Student: Which surface does this minibinder cover on its target, a bacterial ADP-ribosylglycohydrolase family protein?

Target: MEVCYEGSKDRQIDSNKRRACVGPVGWAFDTIEDVLVYAKCSAECTHNHPEGIKGAQATALCVLMGRKGLSKEEIRSEISARFGYNLNFTCDEIRNTYKWGGTCQDTVPQAIVAFLDGNNFEDCIRNAVSIGGDSDTIACITGSIAEAYYGVPEELYVEAFNRLTPHFKNVVTEFEEKFGNNIL

Starting binder: MSYEELLALLFSIRGRGAETEEELEEIFVRLMEAISNNSDDDDVDPEMVEIIRREMRGLLVVWLIRHG

Modelled complex:
């Protein structure tokens, strides 16, 4: 694991947020090789930071492995071995000792552990939010992996829809009418 | 739209879990516009539409949990 990019934290924070969008790569491709290649290509389009590329690849690979039905222990082993991340901790352990100002490289391992510790989609996201720090980025990464592994609960989607402003409800309704499965 | 164009679009959109409902709505509108502007039977891959649909639903639920 390389040292923190302290002199470029703003750029690294932007890279981490963009890495939250690489979940689609894990869905679009069916082999580890393709997922790794295309996740790297996607990360390189913004900033060519080695830790940023590594995070994008790890996230996309977790999505592939999750949708393919691999167990959480298989995912933990593969990601640890391939990327050198330490994933042998729990959310409880880091929540109690997390120090704001840690390295940006911690975001992806924390998001993966938030997923690994969860018992369902919602639990994974609540883990990610509870860690602190850049929790919106962590929750987006965790959410991408949890969606692939657990699916998005329809009940939560309907609840989210019902809380939207009238204008936003219309936008979502139009999407579901044109492209959806008539869940709403 | 090609996979590469879709990935570039998705990567260019702020997926950081939106600070406000308006920001989340903008993400949805941009994705829907991309599909609509390029959608006809010959140009739109159904797998790509499903990937985008999955992403939009996930973003809504993550936003609910973060703010609910």
């Amino acid at each position: 694991m390389e040292v923190c990019y302290e002199g470029s934290k703003d750029r690294q924070i932007d890279s981490n947020k963009r890495r939250a969008c690489v979940g689609p790569v894990g869905w679009a491709f069916d082999t580890i090789e393709d997922v790794l290649v295309y996740a790297k290509c996607s990360a390189e389009c913004t900033h060519n930071h080695p830790e940023g590329i590594k995070g994008a690849q790890a996230t996309a690979l977790c999505v592939l492995m999750g949708r393919k039905g691999l167990s959480k222990e298989e995912i933990r082993s593969e990601i640890s071995a391939r990327f050198g991340y330490n994933l042998n901790f729990t959310c409880d352990e880091i929540r109690n000792t997390y120090k704001w100002g840690g390295t940006c490289q911690d975001t992806v391992p924390q998001a993966i552990v938030a997923f690994l510790d969860g018992n369902n989609f919602e639990d994974c996201i609540r883990n990610a939010v509870s860690i602190g720090g850049d929790s919106d980025t962590i929750a987006c990464i965790t959410g991408s992996i949890a969606e692939a592994y657990y699916g998005v609960p329809e009940e939560l989607y309907v609840e989210a829809f019902n809380r939207l402003t009238p204008h936003f409800k219309n936008v979502v309704t139009e999407f579901e009418e044109k492209f959806g499965n008539n869940i709403l | 739209m090609s996979y590469e164009e879709l990935l570039a679009l998705l990567f260019s959109i702020r997926g950081r879990g939106a600070e406000t409902e308006e920001e989340l709505e903008e993400i949805f509108v941009r994705l829907m516009e991309a599909i609509s502007n390029n959608s006809d039977d010959d140009d739109v891959d159904p797998e790509m539409v499903e990937i985008i649909r999955r992403e939009m639903r996930g973003l809504l639920v993550v936003w609910l949990i973060r703010h609910g």

Tutor: Its three helices cover a largely helical surface, including hydrophobic target patches around P24, I125, F168 and F175, bordered by charged residues. The structures and binding effects, however plausible, are computed rather than measured.

Student: Does the first trial, Y3D, L64M and R66V, gain or lose affinity?

Tutor: Neither, by prediction. D3 gives up tyrosine's contact with target A28 and F29, M64 keeps leucine's partners, and V66 meets target V129 instead of D136. The starting design remains the current lead.

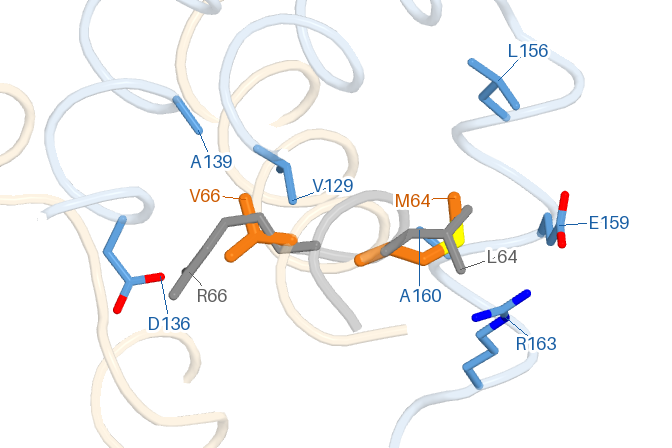
L64M and R66V near target V129, D136 and R163, with old side chains gray, new ones orange and target residues blue. Each close-up shows one of several predicted models, with close polar atoms joined by dashes; the discussion ignores those that don't recur across predictions.

Student: What happens to affinity with L10R, R53S and R57E?

Tutor: Predicted affinity falls sharply. Binder L10 and R53 originally touch target P24 and F175, while R57 pairs with target E176. Charge reversal could repel that glutamate, but the variant has no reliable placement to inspect.

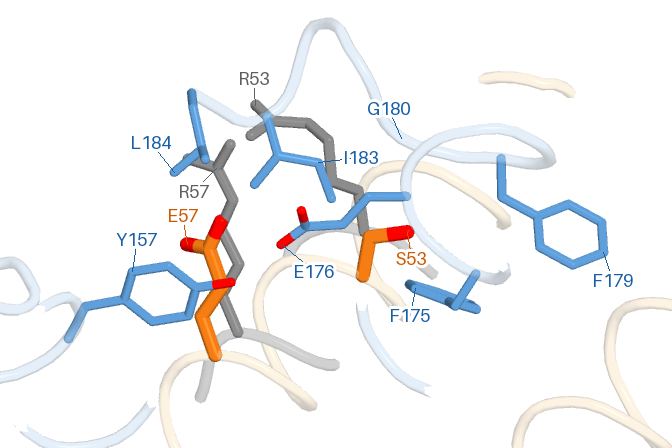
R57E and R53S near target Y157, F175 and E176.

Student: Are R16Q, M32E and L60I a help or a hindrance?

Tutor: A predicted hindrance. E32 replaces hydrophobic packing with a negative charge beside target E174, probably a poor exchange. I60 loses target L164 and F168 while reaching A160, and loop residue Q16 has no steady partner.

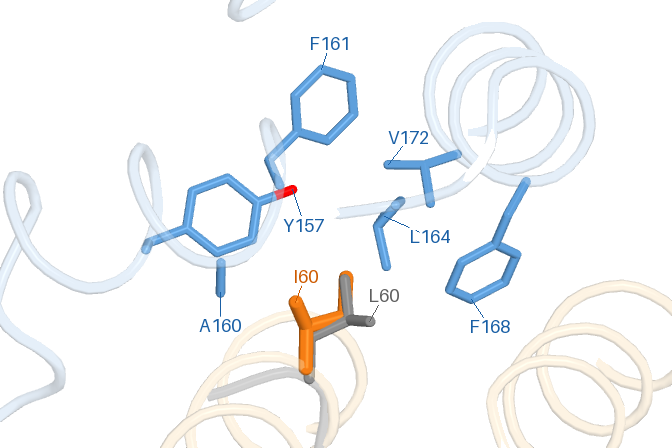
L60I near target Y157, A160, L164 and F168.

Student: Do G17P, M32L and G58N improve complementarity?

Tutor: Yes, modelled binding improves, making this the current lead. Loop residue P17 now rests on target D136 and C140, and L32 retains target E174 and F175. In helix 3, N58 hydrogen-bonds to the target's G143 backbone. Filling space beside the glycines may help, though no change is isolated.

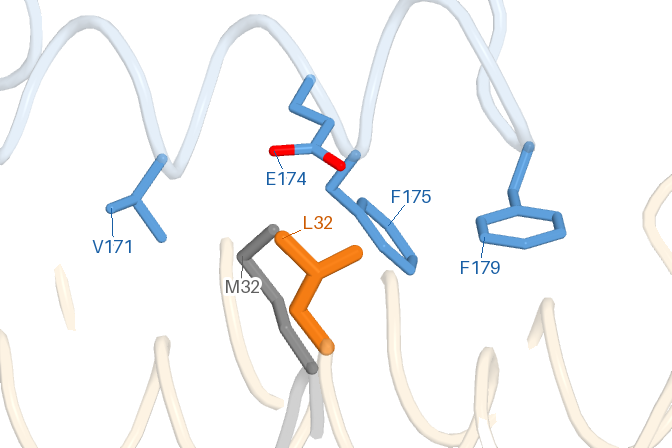
M32L near target V171, E174 and F175.

Student: Is affinity gained or lost with V49K and R53L?

Tutor: A large gain is predicted, and both carry forward. In helix 3, K49 keeps target F179, while L53 extends from target F175 to F179 and G180. Leucine plausibly suits this aromatic patch better than charged arginine.

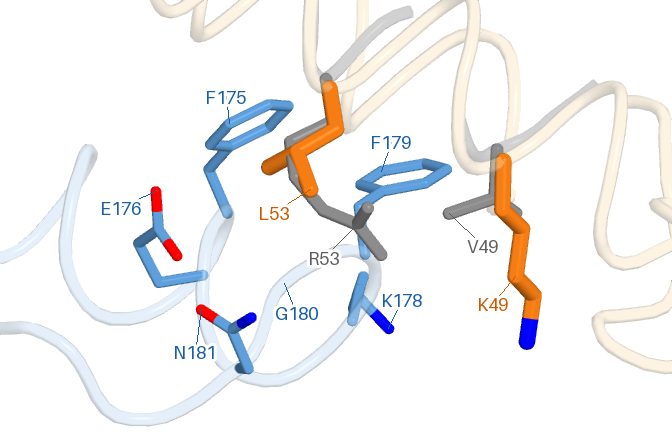
R53L and V49K near target F175, F179 and G180.

Student: How does affinity respond to F28M and R66H?

Tutor: It is expected to fall. M28 in helix 2 loses target V172. H66 hydrogen-bonds to target S135 and D136, but that may not repay the loss of arginine's salt bridge to the aspartate.

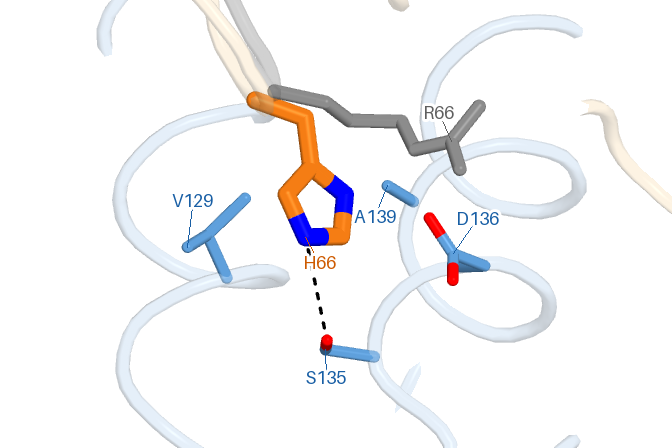
R66H near target V129, S135 and D136.

Student: What is your verdict on E21D and R54K?

Tutor: A major hindrance to predicted binding. Both preserve charge but shorten reach, which may be the problem: D21 loses the hydrogen bond to the target's T165 backbone, and K54 keeps target W27 but loses the E147 salt bridge.

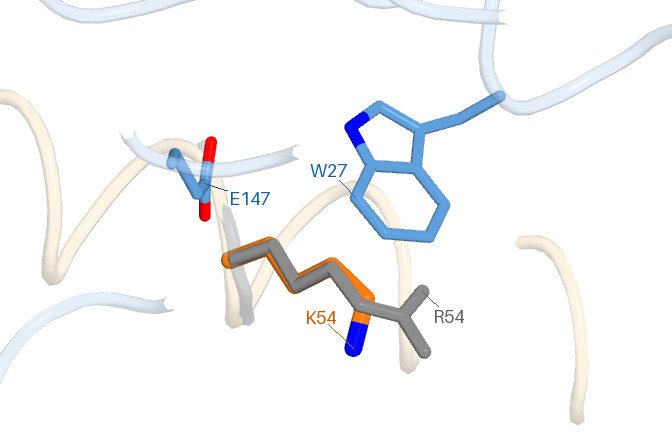
R54K near target W27 and E147.

Student: Do E4I and L32Y make a better fit?

Tutor: No, computed binding worsens. I4 still touches target Y38 but cannot hydrogen-bond to it. Y32 adds target F179, yet binder L53 loses target F175, suggesting that the ring crowds its neighbours.

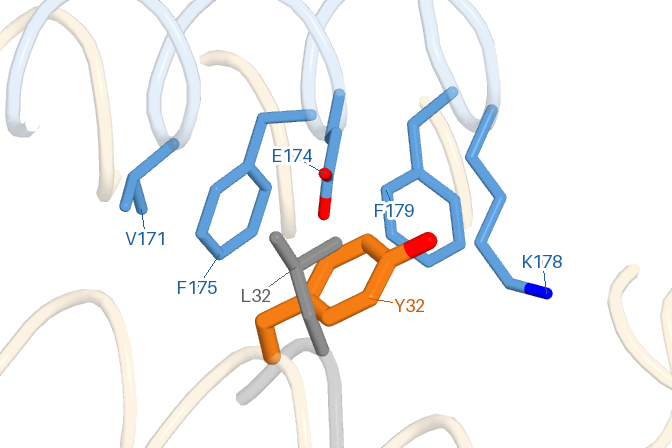
L32Y near target F175, K178 and F179.

Student: Does the trial with A8F, L9E and F11V gain or lose affinity?

Tutor: It gains predicted affinity and becomes the current lead. In helix 1, F8 reaches target Y38, C41 and S42, where alanine has no steady contact. The smaller V11 sits on target V22 and P24, and E9 stays off the interface. Relocating the aromatic bulk may fit this surface better.

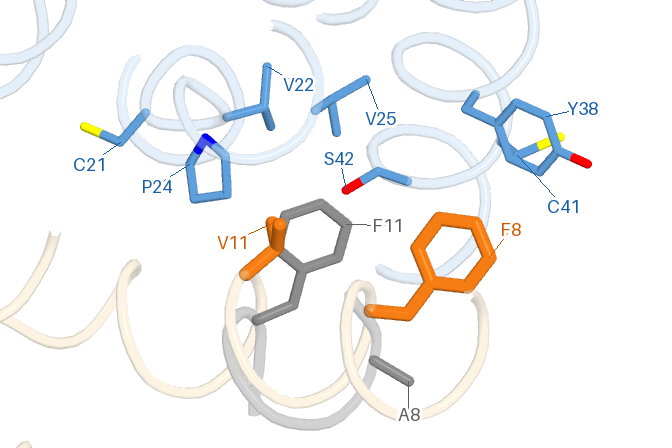
F11V and A8F near target V22, P24, Y38 and S42.

Student: What do S36T, E47R and M56A do to affinity?

Tutor: It holds steady in the prediction, so the current lead stays. R47 gains a salt bridge to target D30 and a bond to W27's backbone, perhaps offset by nearby target R67. T36 still only grazes target K178, and A56 retains target F175.

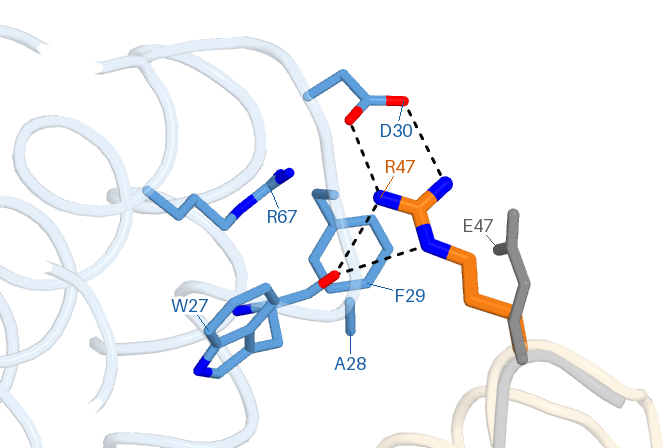
E47R near target W27, D30 and R67.

Student: Do E4A, K49E and R66L help or hinder?

Tutor: They hinder modelled binding. A4 and E49 keep target Y38 and F179, respectively. L66 cannot reproduce arginine's hydrogen bond to target S135 or salt bridge to D136, a likely cost.

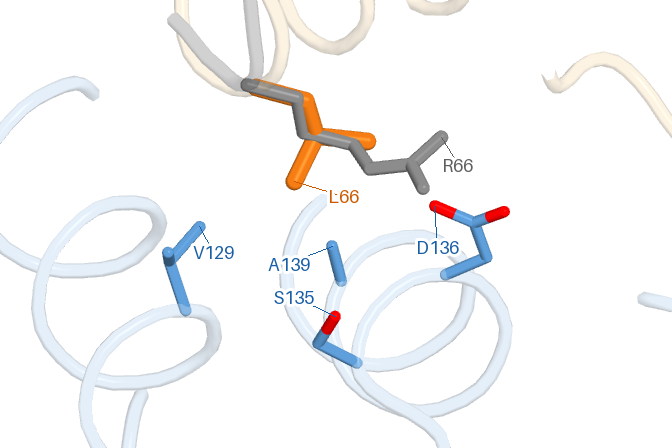
R66L near target S135, D136 and A139.

Student: Is complementarity better with L10F, S36I and L60F?

Tutor: No, predicted binding is far worse. F10 keeps target P24, I36 gains target E174 and F175, and F60 trades target A160 for F168. The added bulk may strain the fit, but the contacts give no clear explanation.

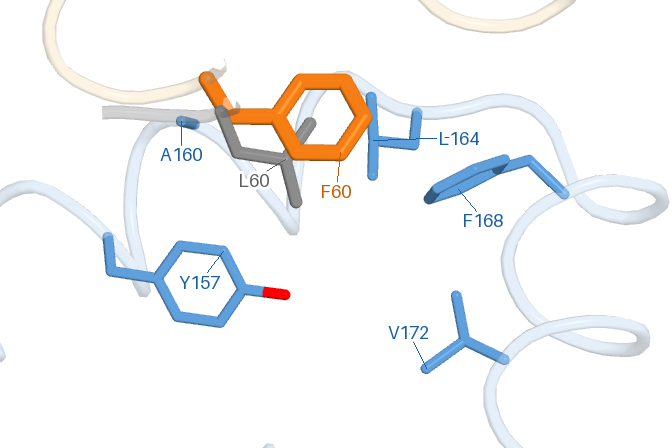
L60F near target Y157, A160, L164 and F168.

Student: Do A18L, I52E and L64Y bring a gain or a loss?

Tutor: A large loss of expected affinity. L18 loses the loop's backbone hydrogen bond to target D136, and Y64 loses target L156. E52 gives up isoleucine's packing against target F175 and F179, rings that probably suit a carboxylate poorly.

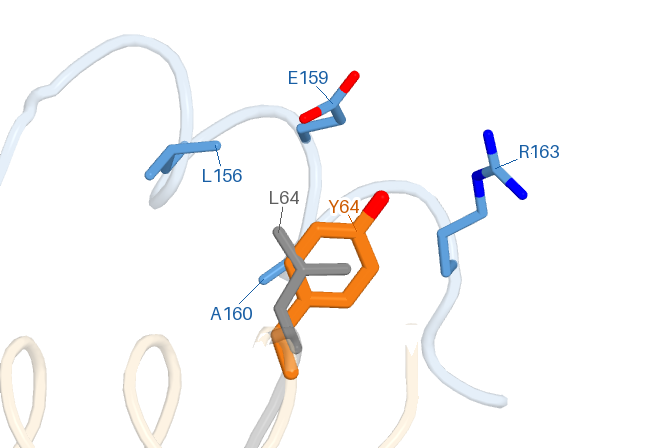
L64Y near target L156, E159 and R163.

Student: Where does affinity go with R57H and L60P?

Tutor: Down, by prediction. H57 loses the salt bridge to target E176, while P60 leaves target L164 and only brushes Y157 and A160. Lacking a backbone amide hydrogen, proline may also distort helix 3.

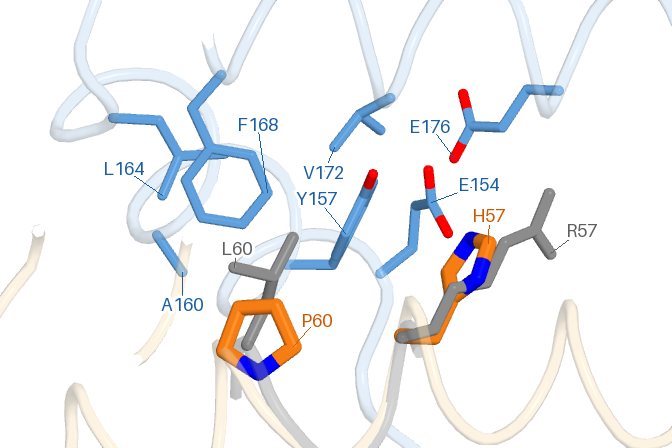
R57H and L60P near target Y157, L164 and E176.

Student: Are L7Y, K49Y and I65M a help or a hindrance?

Tutor: A severe predicted hindrance. Both tyrosines keep their predecessors' partners, while M65 loses target F121 and R126. Y7 might be too large or polar for the patch around target V25, though contacts alone don't explain so large a drop.

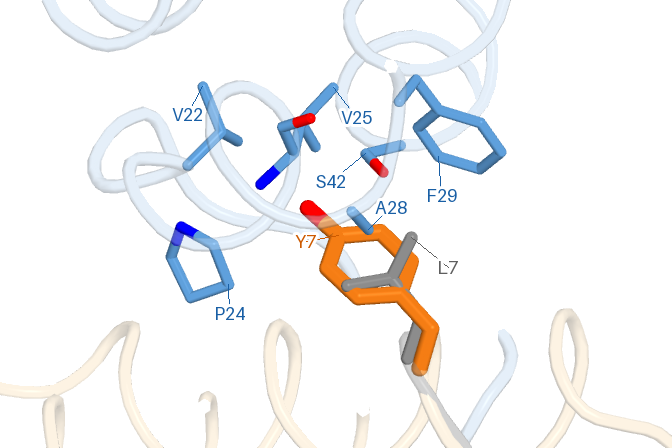
L7Y near target P24, V25, A28 and F29.

Student: Do P46I, R54N and I65W improve the interface?

Tutor: No, computed binding worsens greatly. N54 loses target W27 and scarcely reaches E147, while W65 loses target F121 despite its size. Binder position 46 stays off the interface, so lost reach and altered shape at the other two seem likelier causes.

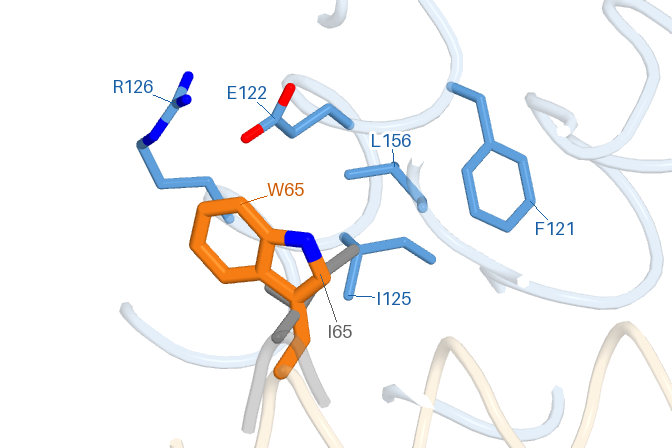
I65W near target F121, I125 and R126.

Student: Is affinity gained or lost with V29N, L31A and N58M?

Tutor: Lost, in the prediction. N29 puts a polar group against target V171, and A31 drops a faint contact with target F175. M58 touches more of the target but forfeits the G143 backbone hydrogen bond, which may matter more.

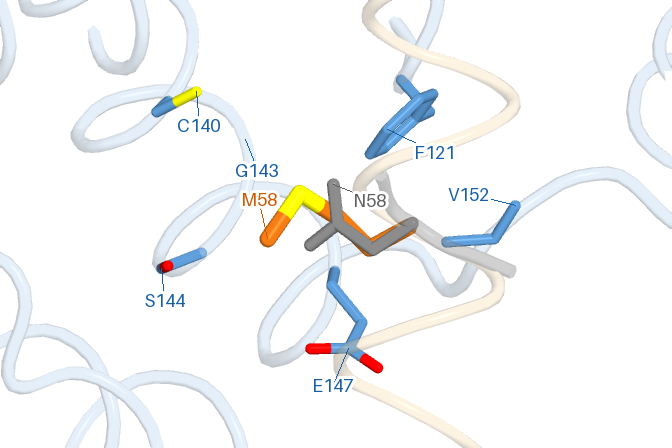
N58M near target F121, G143 and E147.

Student: What happens to affinity with K49H, R57L and R66L?

Tutor: Modelled affinity falls steeply. H49 retains target F179, and both leucines still pack, but the salt bridges to target E176 and D136 disappear. Nonpolar contact seems a poor substitute beside these acids.

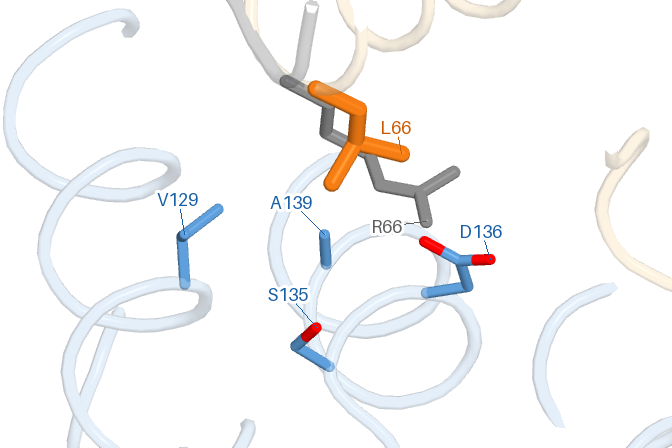
R66L near target V129, S135 and D136.

Student: Which design is best overall?

Tutor: The one carrying G17P, M32L, G58N, V49K, R53L, A8F, L9E and F11V. It is predicted to bind far better than the start, with a confidently modelled interface.

Final binder: MSYEELLFELVSIRGRPAETEEELEEIFVRLLEAISNNSDDDDVDPEMKEIILREMRNLLVVWLIRHG

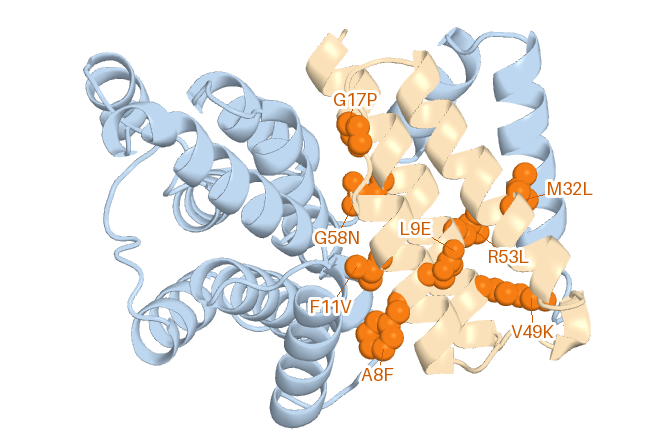
The final complex, with the target pale blue, the binder pale orange and side chains that differ from the start as orange spheres.

Student: What does this target want from a binder?

Tutor: The predictions favor well-sized hydrophobic side chains, although grouped changes make each preference an inference. Binder L7, F8 and V11 cover the target's P24 and Y38 region. Binder F28, L32, I52 and L53 line target F168, F175 and F179, while binder L60, L64 and I65 meet target L164, L156 and F121, respectively.

They also favor polar groups with enough reach: binder E21 and N58 for the target's T165 and G143 backbones, and binder R54, R57 and R66 beside target E147, E176 and D136. They argue against shortening or neutralizing those charged side chains, acids at binder positions 32 and 52, proline at 60, and aromatic rings at 7, 32, 60, 64 and 65.